Target, Orf85: MKVKLFEESASKYLEDAINDFLEKEGPLTIEKIKYQVTPWDMGDSGLAFSALMIYEKYDRDEMNYEFKDVIDE

Starting antibody Fv, numbered sequentially along each chain: VH: QVQLVQSGAEVKKPGSSVKVSCKASGYTFTIYGISWVRQAPGQGLEWMGRIILHLGTTNYAQKFQGRVTITADKSTSTAYMELSSLRSEDTAVYYCARNLHPFAARIVLGYWGQGTTVTVSS VL: QSVLTQPPSASGTPGQRVTISCSGSSSKIAKYGINWYQQLPGTAPKLLIYDNDERDRGVPDRFSGSKSGTSASLAISGLQSEDEADYYCAAYDYRLEALVFGGGIKLTVL

Folding the sequences together gives this model.
């Protein structure tokens, strides 16, 4: 079980970050995503867009290594 | 108003290290990323890495991995960049820059320090 | 993998509209917001445009940004002598977790 935290200043960029992570990591099973939008006011003001992803990563390469040894060109 | 004031120029010998400071003021220090960017004479901008304190996140460009260390001190609102095993090609102006947006992983460098010249020569 | 390409130089005359280009070598960098930085001679860079077309505070309306496909453009209308500077495009690459700068373009105002 693994977790990944995402944080961005707009929902579009949070979505981009999540999708890019999924593409980079390849096959995985998402157990849960917790999404939160939090207002902040620290001289300036805005919204923080965050997500916590809890996931499992498949290791399909280990299961397919025998095909690589057997397959002729 | 946001201000980033860097330490003064350094002259270093090859093989040594340099540590440049960047004193931040005018904002909540811990929620914005601070990047370090260098520029060799007559060359373009080169991103070296960044730190975001509230996330405990430090990221380095592949080229500098193993030689650069970026740290920060909350109590003084100061970021540091240390570059080790200096070579002549490390001669450059080094900038710190604060991210435009807080609570964001993407990097948009909205505020810049004045730059610190580091010269590496025998 | 992610590379931003800019021509090394451009020129224009006062009052003209000049367009400065930046192209990506990867379709993934094209989906991210492109930022533009101006560096006047002897000074630190300054943010002009972020997220393709958003002007930073205090940046005159004559600076505008756009993106189409894997190419981004910075347009400067009503060109002035003080616009003579180096201009850099940049994008954040979520895979590398790194900011990538283009090589920069020197704009000369003739």
């Amino acid at each position: 079980m693994k977790v990944k935290l995402f944080e961005e200043s707009a929902s579009k960029y949070l979505e981009d970050a999540i999708n890019d992570f999924l593409e980079k990591e390849g096959p995985l099973t998402i157990e849960k995503i917790k999404y939160q939008v939090t207002p902040w006011d620290m001289g300036d003001s805005g919204l923080a867009f965050s997500a916590l992803m809890i996931y499992e990563k498949y290791d399909r390469d280990e299961m397919n290594y025998e095909f690589k040894d057997v397959i002729d060109e | 108003q946001v201000q980033l004031v860097q330490s003064g120029a350094e002259v270093k010998k090859p093989g040594s290290s340099v540590k440049v400071s960047c004193k931040a003021s005018g904002y909540t220090f811990t929620i914005y990323g601070i990047s370090w960017v260098r520029q060799a004479p007559g060359q373009g901008l080169e991103w070296m890495g960044r730190i975001i304190l509230h996330l405990g996140t430090t990221n380095y460009a592949q080229k500098f991995q193993g030689r650069v260390t970026i740290t920060a001190d909350k109590s003084t609102s100061t970021a540091y960049m240390e570059l080790s095993s200096l070579r002549s090609e490390d001669t450059a102006v080094y900038y710190c820059a604060r991210n435009l947006h807080p609570f964001a992983a993407r990097i948009v460098l909205g505020y810049w320090g004045q730059g610190t010249t580091v010269t590496v020569s025998s | 993998q992610s590379v931003l390409t800019q021509p090394p130089s451009a020129s224009g005359t006062p009052g003209q509209r000049v367009t400065i280009s930046c192209s990506g070598s990867s379709s993934k960098i094209a989906k991210y917001g492109i930022n533009w930085y101006q560096q006047l001679p002897g000074t630190a860079p300054k943010l002009l445009i972020y997220d393709n077309d958003e002007r930073d505070r205090g940046v005159p309306d004559r600076f505008s940004g756009s993106k189409s496909g894997t190419s981004a453009s910075l347009a400067i209308s009503g060109l002035q002598s003080e616009d003579e500077a180096d201009y850099y495009c940049a994008a954040y690459d979520y895979r590398l977790e790194a900011l990538v700068f283009g090589g920069g373009i020197k704009l000369t105002v003739l």

All structures and binding effects described here were computed, not measured.

## Round 1

The swaps were light Ala30→Gly + Gly33→Asp + Arg95→Ser. Only Arg95 had steadily touched the target, through a salt bridge to Glu23 and a backbone hydrogen bond to Lys24. The variant was predicted to grip about as firmly as the starting design, which remained the baseline. Ser95 lost the bridge, while Asp33 gained one to target Lys12 but sat near the like-charged Asp16. Gains and losses may have cancelled.

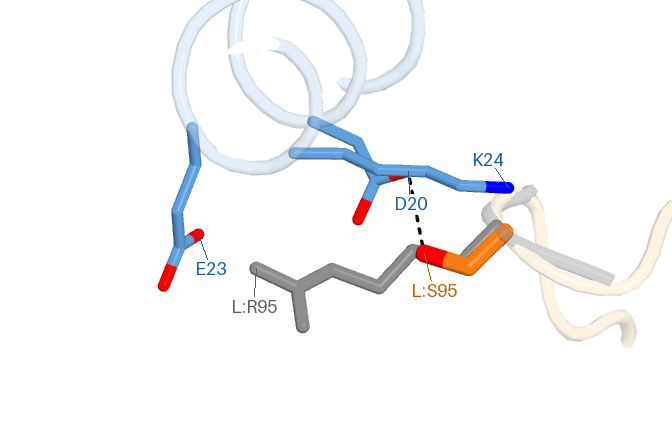
Light Arg95→Ser, old side chain gray and new orange, with target Asp20, Glu23 and Lys24 in blue. Each close-up shows one of several predicted models, with close polar atoms joined by dashes; the description keeps to bonds found in a majority of the models.

## Round 2

Heavy Phe103→Arg + light Lys28→Gln + light Asp51→Pro replaced, respectively, a ring against target Glu7, Trp40 and Ala48, a salt bridge to Glu23 and a hydrogen bond to Tyr13. Predicted affinity fell, and the baseline stood. No reliable pose emerged, so contacts could not explain the loss.

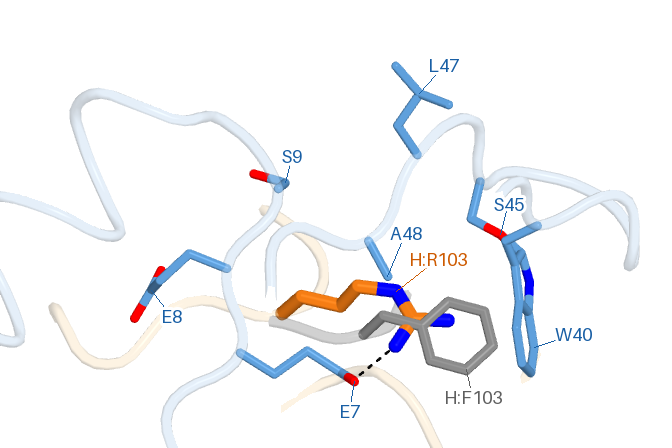
Heavy Phe103→Arg with target Glu7, Trp40, Ala48 and their neighbours.

## Round 3

Heavy Phe103→Thr + light Tyr32→Asn removed that same ring and a tyrosine hydrogen-bonded to target Asp20. Per the model, the pair probably lowered affinity sharply, and it was dropped. The binder could not be placed confidently, though two small polar residues would plausibly offer less packing surface.

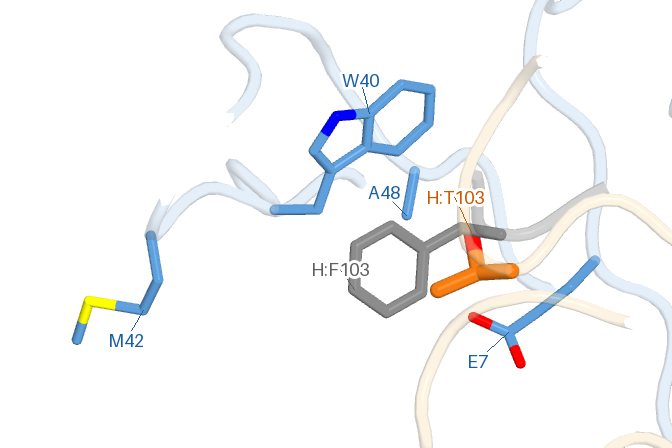
Heavy Phe103→Thr with target Glu7, Trp40, Met42 and Ala48.

## Round 4

In heavy Ile31→Met + light Ala30→Gly, the isoleucine had rested against target Met42, and the alanine had no stable partner. The resulting binder was predicted to grip more firmly and became the baseline. Met31 still touched Met42, now joined by heavy Tyr32 and Pro102. Flexible methionine may have let this hydrophobic cluster settle, but neither swap was tested alone.

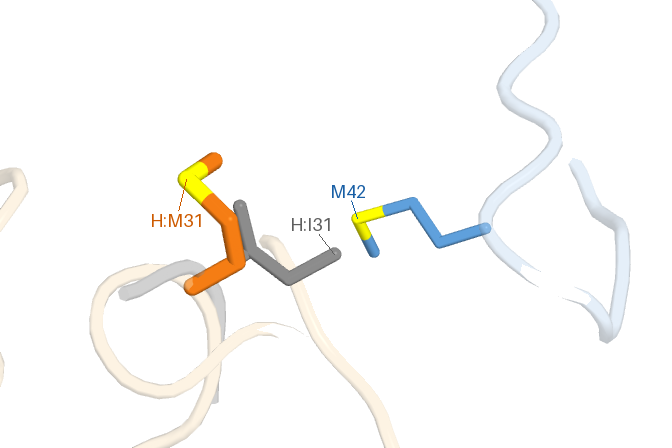
Heavy Ile31→Met with target Met42.

## Round 5

Next came light Tyr32→Leu + Arg95→Val. The tyrosine had lain against target Tyr13 and Asp16, hydrogen-bonding to Asp20 and the helix backbone, while the arginine bridged to Glu23. Modelled affinity fell far below the baseline, and both were discarded. Val95 touched target Lys24, but Leu32 found no lasting contact, suggesting that leucine could not replace the ring and hydroxyl.

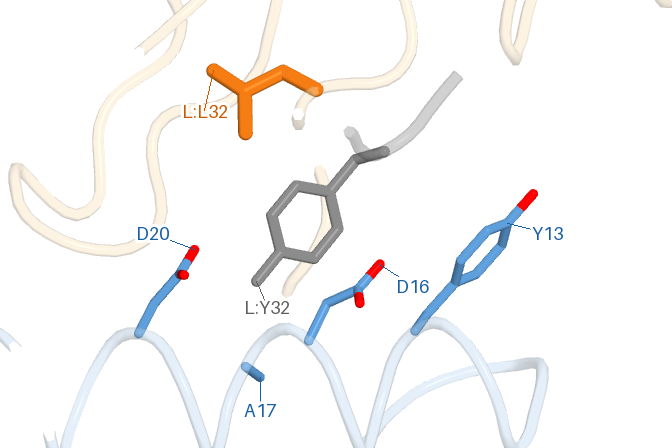
Light Tyr32→Leu with target Tyr13, Asp16, Ala17 and Asp20.

## Round 6

Heavy Ala104→Glu + heavy Ala105→Gln + light Arg95→His changed two alanines along the target strand at Glu7 and Glu8, plus the arginine paired with Glu23. Per the model, this probably boosted affinity, and all three entered the baseline.

Gln105 kept the backbone pairing with target Glu7, added a hydrogen bond to that backbone and packed against Phe6 and Glu7. Glu104 hydrogen-bonded to target Ser9, and His95 leaned on target Lys24. Together these apparently outweighed placing Glu104 near the like-charged Glu8 and losing salt bridges to target Glu8 and Glu23.

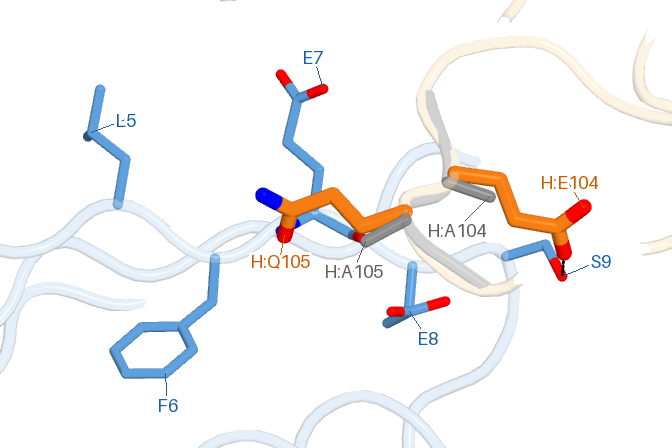
Heavy Ala104→Glu + Ala105→Gln with target Leu5 through Ser9.

## Round 7

Heavy Phe103→Tyr + heavy Gln105→Met + light Glu97→Leu altered the ring on target Trp40 and Met42, the glutamine on Glu7 and a glutamate grazing Lys24. The binder was predicted to grip far less firmly, leaving the baseline unchanged. Without a dependable pose, the cause remained unclear.

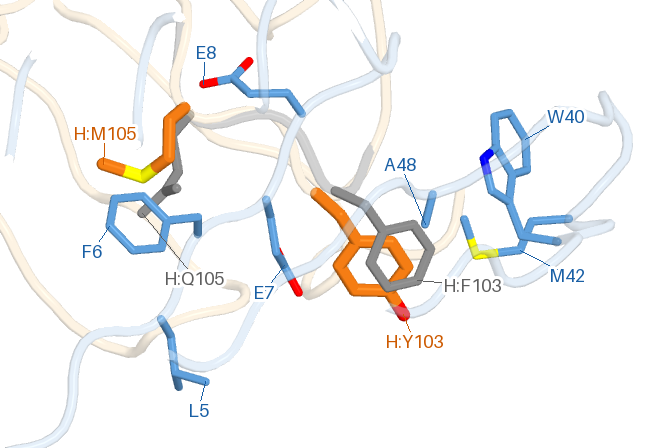
Heavy Phe103→Tyr + Gln105→Met, laid onto the earlier design's pose, with target Phe6, Glu7, Trp40 and Met42.

## Round 8

Before heavy Pro102→Asn + Arg106→Lys, the proline had packed against target Trp40 and Met42, and the arginine had engaged Glu8, Ser9 and Tyr13. Computed affinity fell steeply, so the baseline stayed. Asn102 traded packing for a hydrogen bond to Trp40, Lys106 lost the Ser9 bond, and heavy Thr28 and Met31 left Met42. A loosened hydrophobic cluster probably contributed.

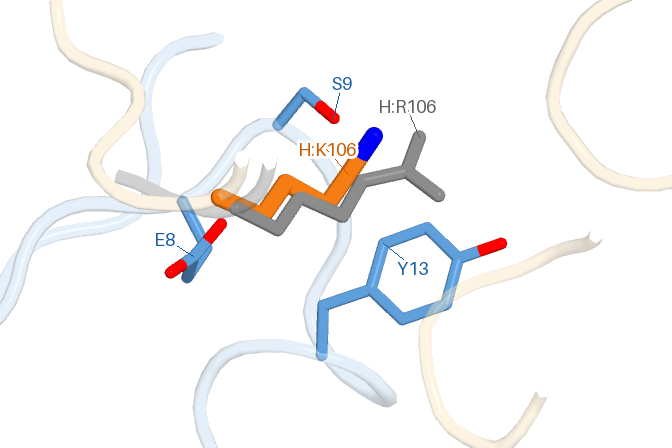
Heavy Arg106→Lys with target Glu8, Ser9 and Tyr13.

## Round 9

Heavy Tyr32→Arg + Phe103→Met replaced two rings touching target Met42. The model indicated that this probably lowered affinity greatly, and neither was kept. Arg32 only brushed the target, while Met103 retained some packing but lost Met42 and the backbone pairing with target Glu8. This patch seemed to prefer aromatic bulk.

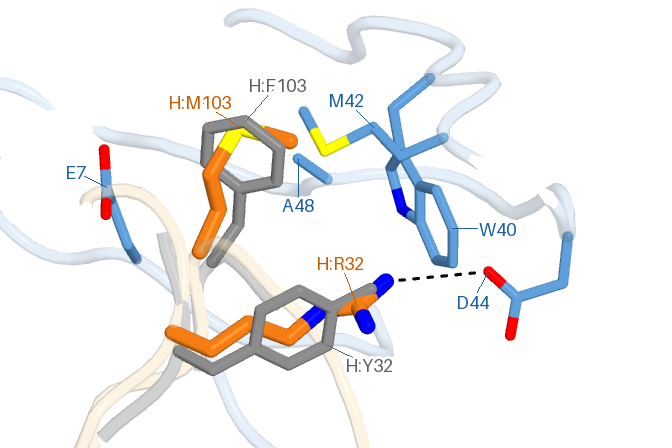
Heavy Tyr32→Arg + Phe103→Met with target Glu7, Trp40, Met42, Asp44 and Ala48.

## Round 10

Heavy Tyr32→Thr + light Glu97→Arg changed a ring on target Met42 and the glutamate near Lys24. The variant's predicted grip was much weaker than the baseline's, and it was set aside. Thr32 made no persistent contact, and Arg97 sat near target Lys4 and Lys24. Lost packing and charge repulsion were both plausible causes.

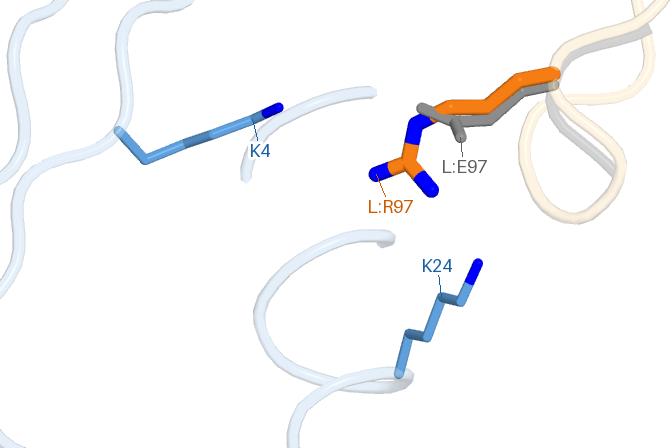
Light Glu97→Arg with target Lys4 and Lys24.

## Round 11

Heavy Gln105→Met + light Tyr32→Trp + light Asp51→Glu changed hydrogen-bond partners of target Glu7, Asp20 and Tyr13, respectively. Predicted affinity fell sharply, and the baseline held. Glu51 preserved its contacts, but Met105 lost the side-chain hydrogen bond and Trp32 merely skimmed Asp20. The larger ring may have fitted the helix poorly.

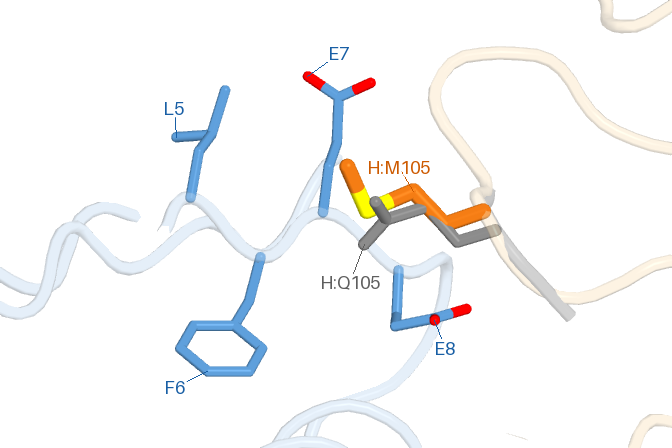
Heavy Gln105→Met with target Leu5 through Glu8.

## Round 12

In heavy Leu55→Ile + light Tyr94→Phe, the leucine had touched target Glu7, and the tyrosine Ala17, Asp20 and Phe21. Per the model, affinity probably changed little, and the baseline was retained. Ile55 moved to target Leu5, while Phe94 kept the same packing, suggesting that this hydroxyl was dispensable.

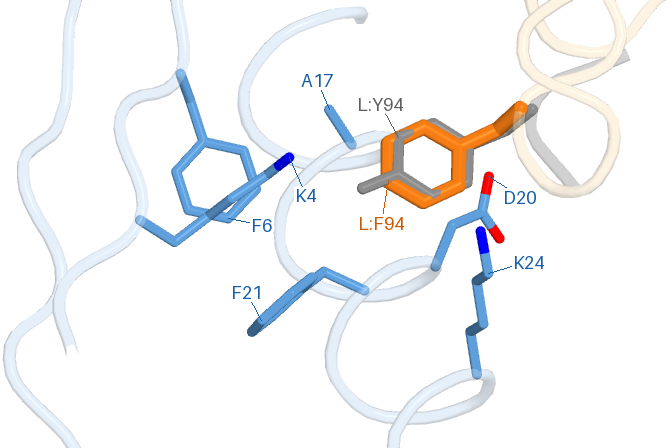
Light Tyr94→Phe with target Ala17, Asp20, Phe21 and their neighbours.

## Round 13

Light Tyr32→Arg + His95→Ile replaced the ring on the target helix and the histidine against target Lys24. This gave a binder expected to grip far less firmly, and it was not adopted. Ile95 kept the Lys24 contacts. Arg32 formed salt bridges to target Asp16 and Asp20 but lost Tyr13 and Ala17, so complementary charge apparently could not substitute for fit.

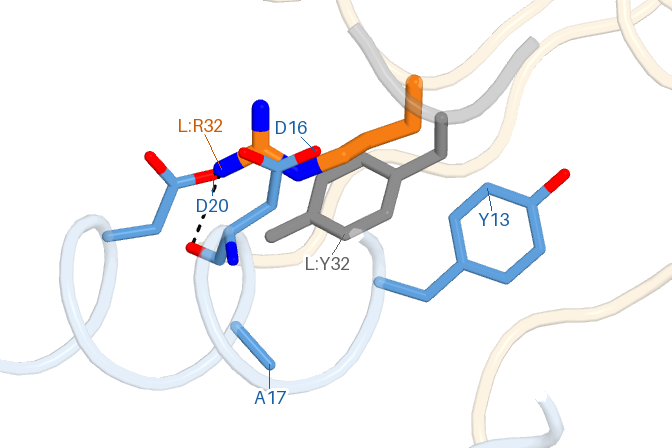
Light Tyr32→Arg with target Tyr13, Asp16, Ala17 and Asp20.

## Round 14

Light Gly33→Ala + Leu99→Asp changed a glycine grazing target Tyr13 and a leucine with no regular target contact. Computed affinity dropped far below the baseline, which stood. Neither new residue steadily touched the target, so direct contacts explained little. Altered loop shape or packing within the antibody was a possibility.

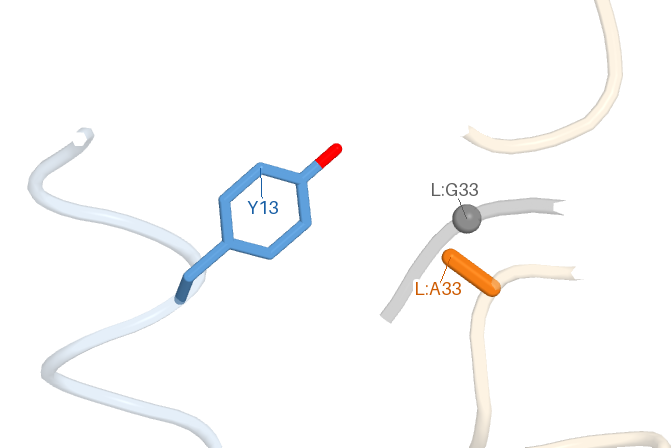
Light Gly33→Ala with target Tyr13.

## Round 15

Heavy His101→Ala + heavy Glu104→Thr + light Glu97→Lys replaced two residues against target Ser9 and the glutamate near Lys24. According to the model, this probably cut affinity severely, and all three were rejected. The pose was too uncertain to show why.

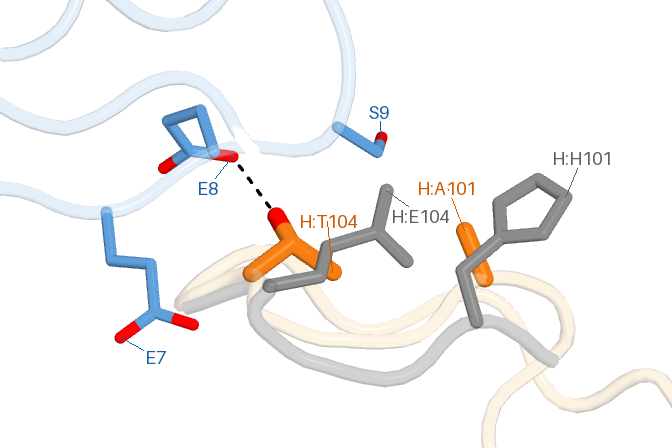
Heavy His101→Ala + Glu104→Thr with target Glu7, Glu8 and Ser9.

## Round 16

In heavy Gln105→Ser + light Asn52→Asp + light His95→Ser, the glutamine had packed against target Phe6 and Glu7 and the histidine against Lys24, while the asparagine had no steady partner. The binder was predicted to grip less firmly, so the baseline remained. Asp52 stayed unengaged, and both serines kept backbone hydrogen bonds but lost packing, probably because they were too short.

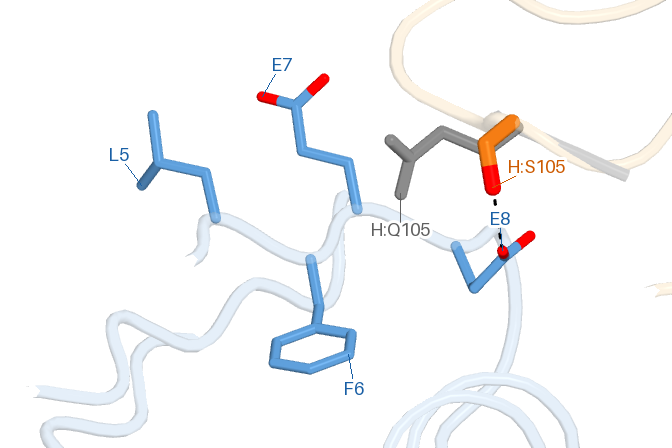
Heavy Gln105→Ser with target Leu5 through Glu8.

## Round 17

Heavy Pro102→Gln + light Tyr32→Leu changed the proline on target Trp40 and Met42 and the tyrosine on the helix. Modelled affinity fell steeply against the baseline, and neither swap was kept. The binder shifted, with Gln102 reaching target Asp44 and Ser45, and Leu32 touching target Asp16 and Asp20 without hydrogen bonds. The new contacts apparently could not replace the old anchors.

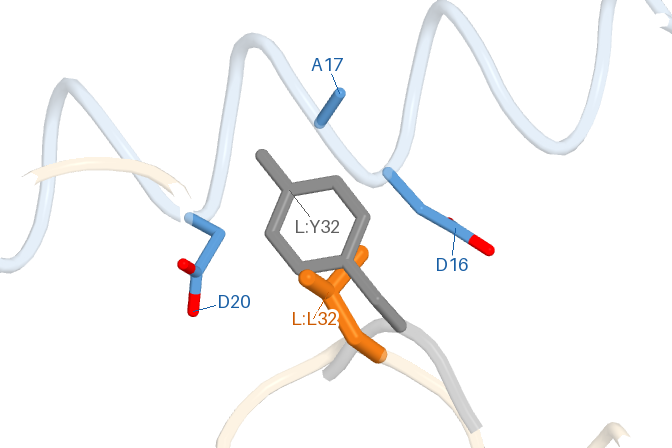
Light Tyr32→Leu, with the old binder laid onto the new pose, beside target Asp16, Ala17 and Asp20.

## The final design

The best design came from round 6 and carried heavy Ile31→Met + Ala104→Glu + Ala105→Gln and light Ala30→Gly + Arg95→His. It was predicted to bind far better than the start, with moderate confidence in its interface.

Final sequence: VH: QVQLVQSGAEVKKPGSSVKVSCKASGYTFTMYGISWVRQAPGQGLEWMGRIILHLGTTNYAQKFQGRVTITADKSTSTAYMELSSLRSEDTAVYYCARNLHPFEQRIVLGYWGQGTTVTVSS VL: QSVLTQPPSASGTPGQRVTISCSGSSSKIGKYGINWYQQLPGTAPKLLIYDNDERDRGVPDRFSGSKSGTSASLAISGLQSEDEADYYCAAYDYHLEALVFGGGIKLTVL

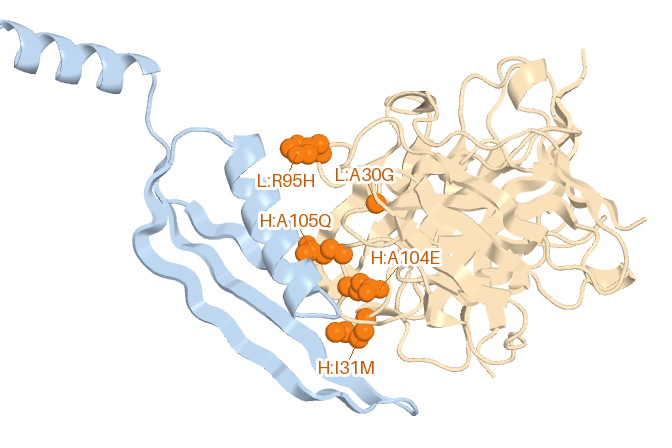
The final complex, with the target pale blue, the binder pale orange and side chains that differ from the start as orange spheres.

## What Orf85 wants from a binder

The predictions favored three contact regions, although grouped swaps left individual preferences inferred. Around target Trp40 and Met42, they favored hydrophobic and aromatic packing from heavy Met31, Tyr32, Pro102 and Phe103. Along target Phe6 to Ser9, they favored backbone pairing through heavy Phe103 and Gln105, supported by long polar side chains at heavy 104 to 106. On the target helix, they favored tyrosine at light 32, with an aromatic ring retained at light 94 and histidine at light 95 against Lys24.

Every variant replacing heavy Tyr32, Pro102 or Phe103, or light Tyr32, was predicted to bind more weakly, even with a similar ring or added salt bridges. The predictions also cautioned against positive charge at light 97, near target Lys4 and Lys24, and against treating light Gly33 and Leu99 as free to change because they had little or no target contact.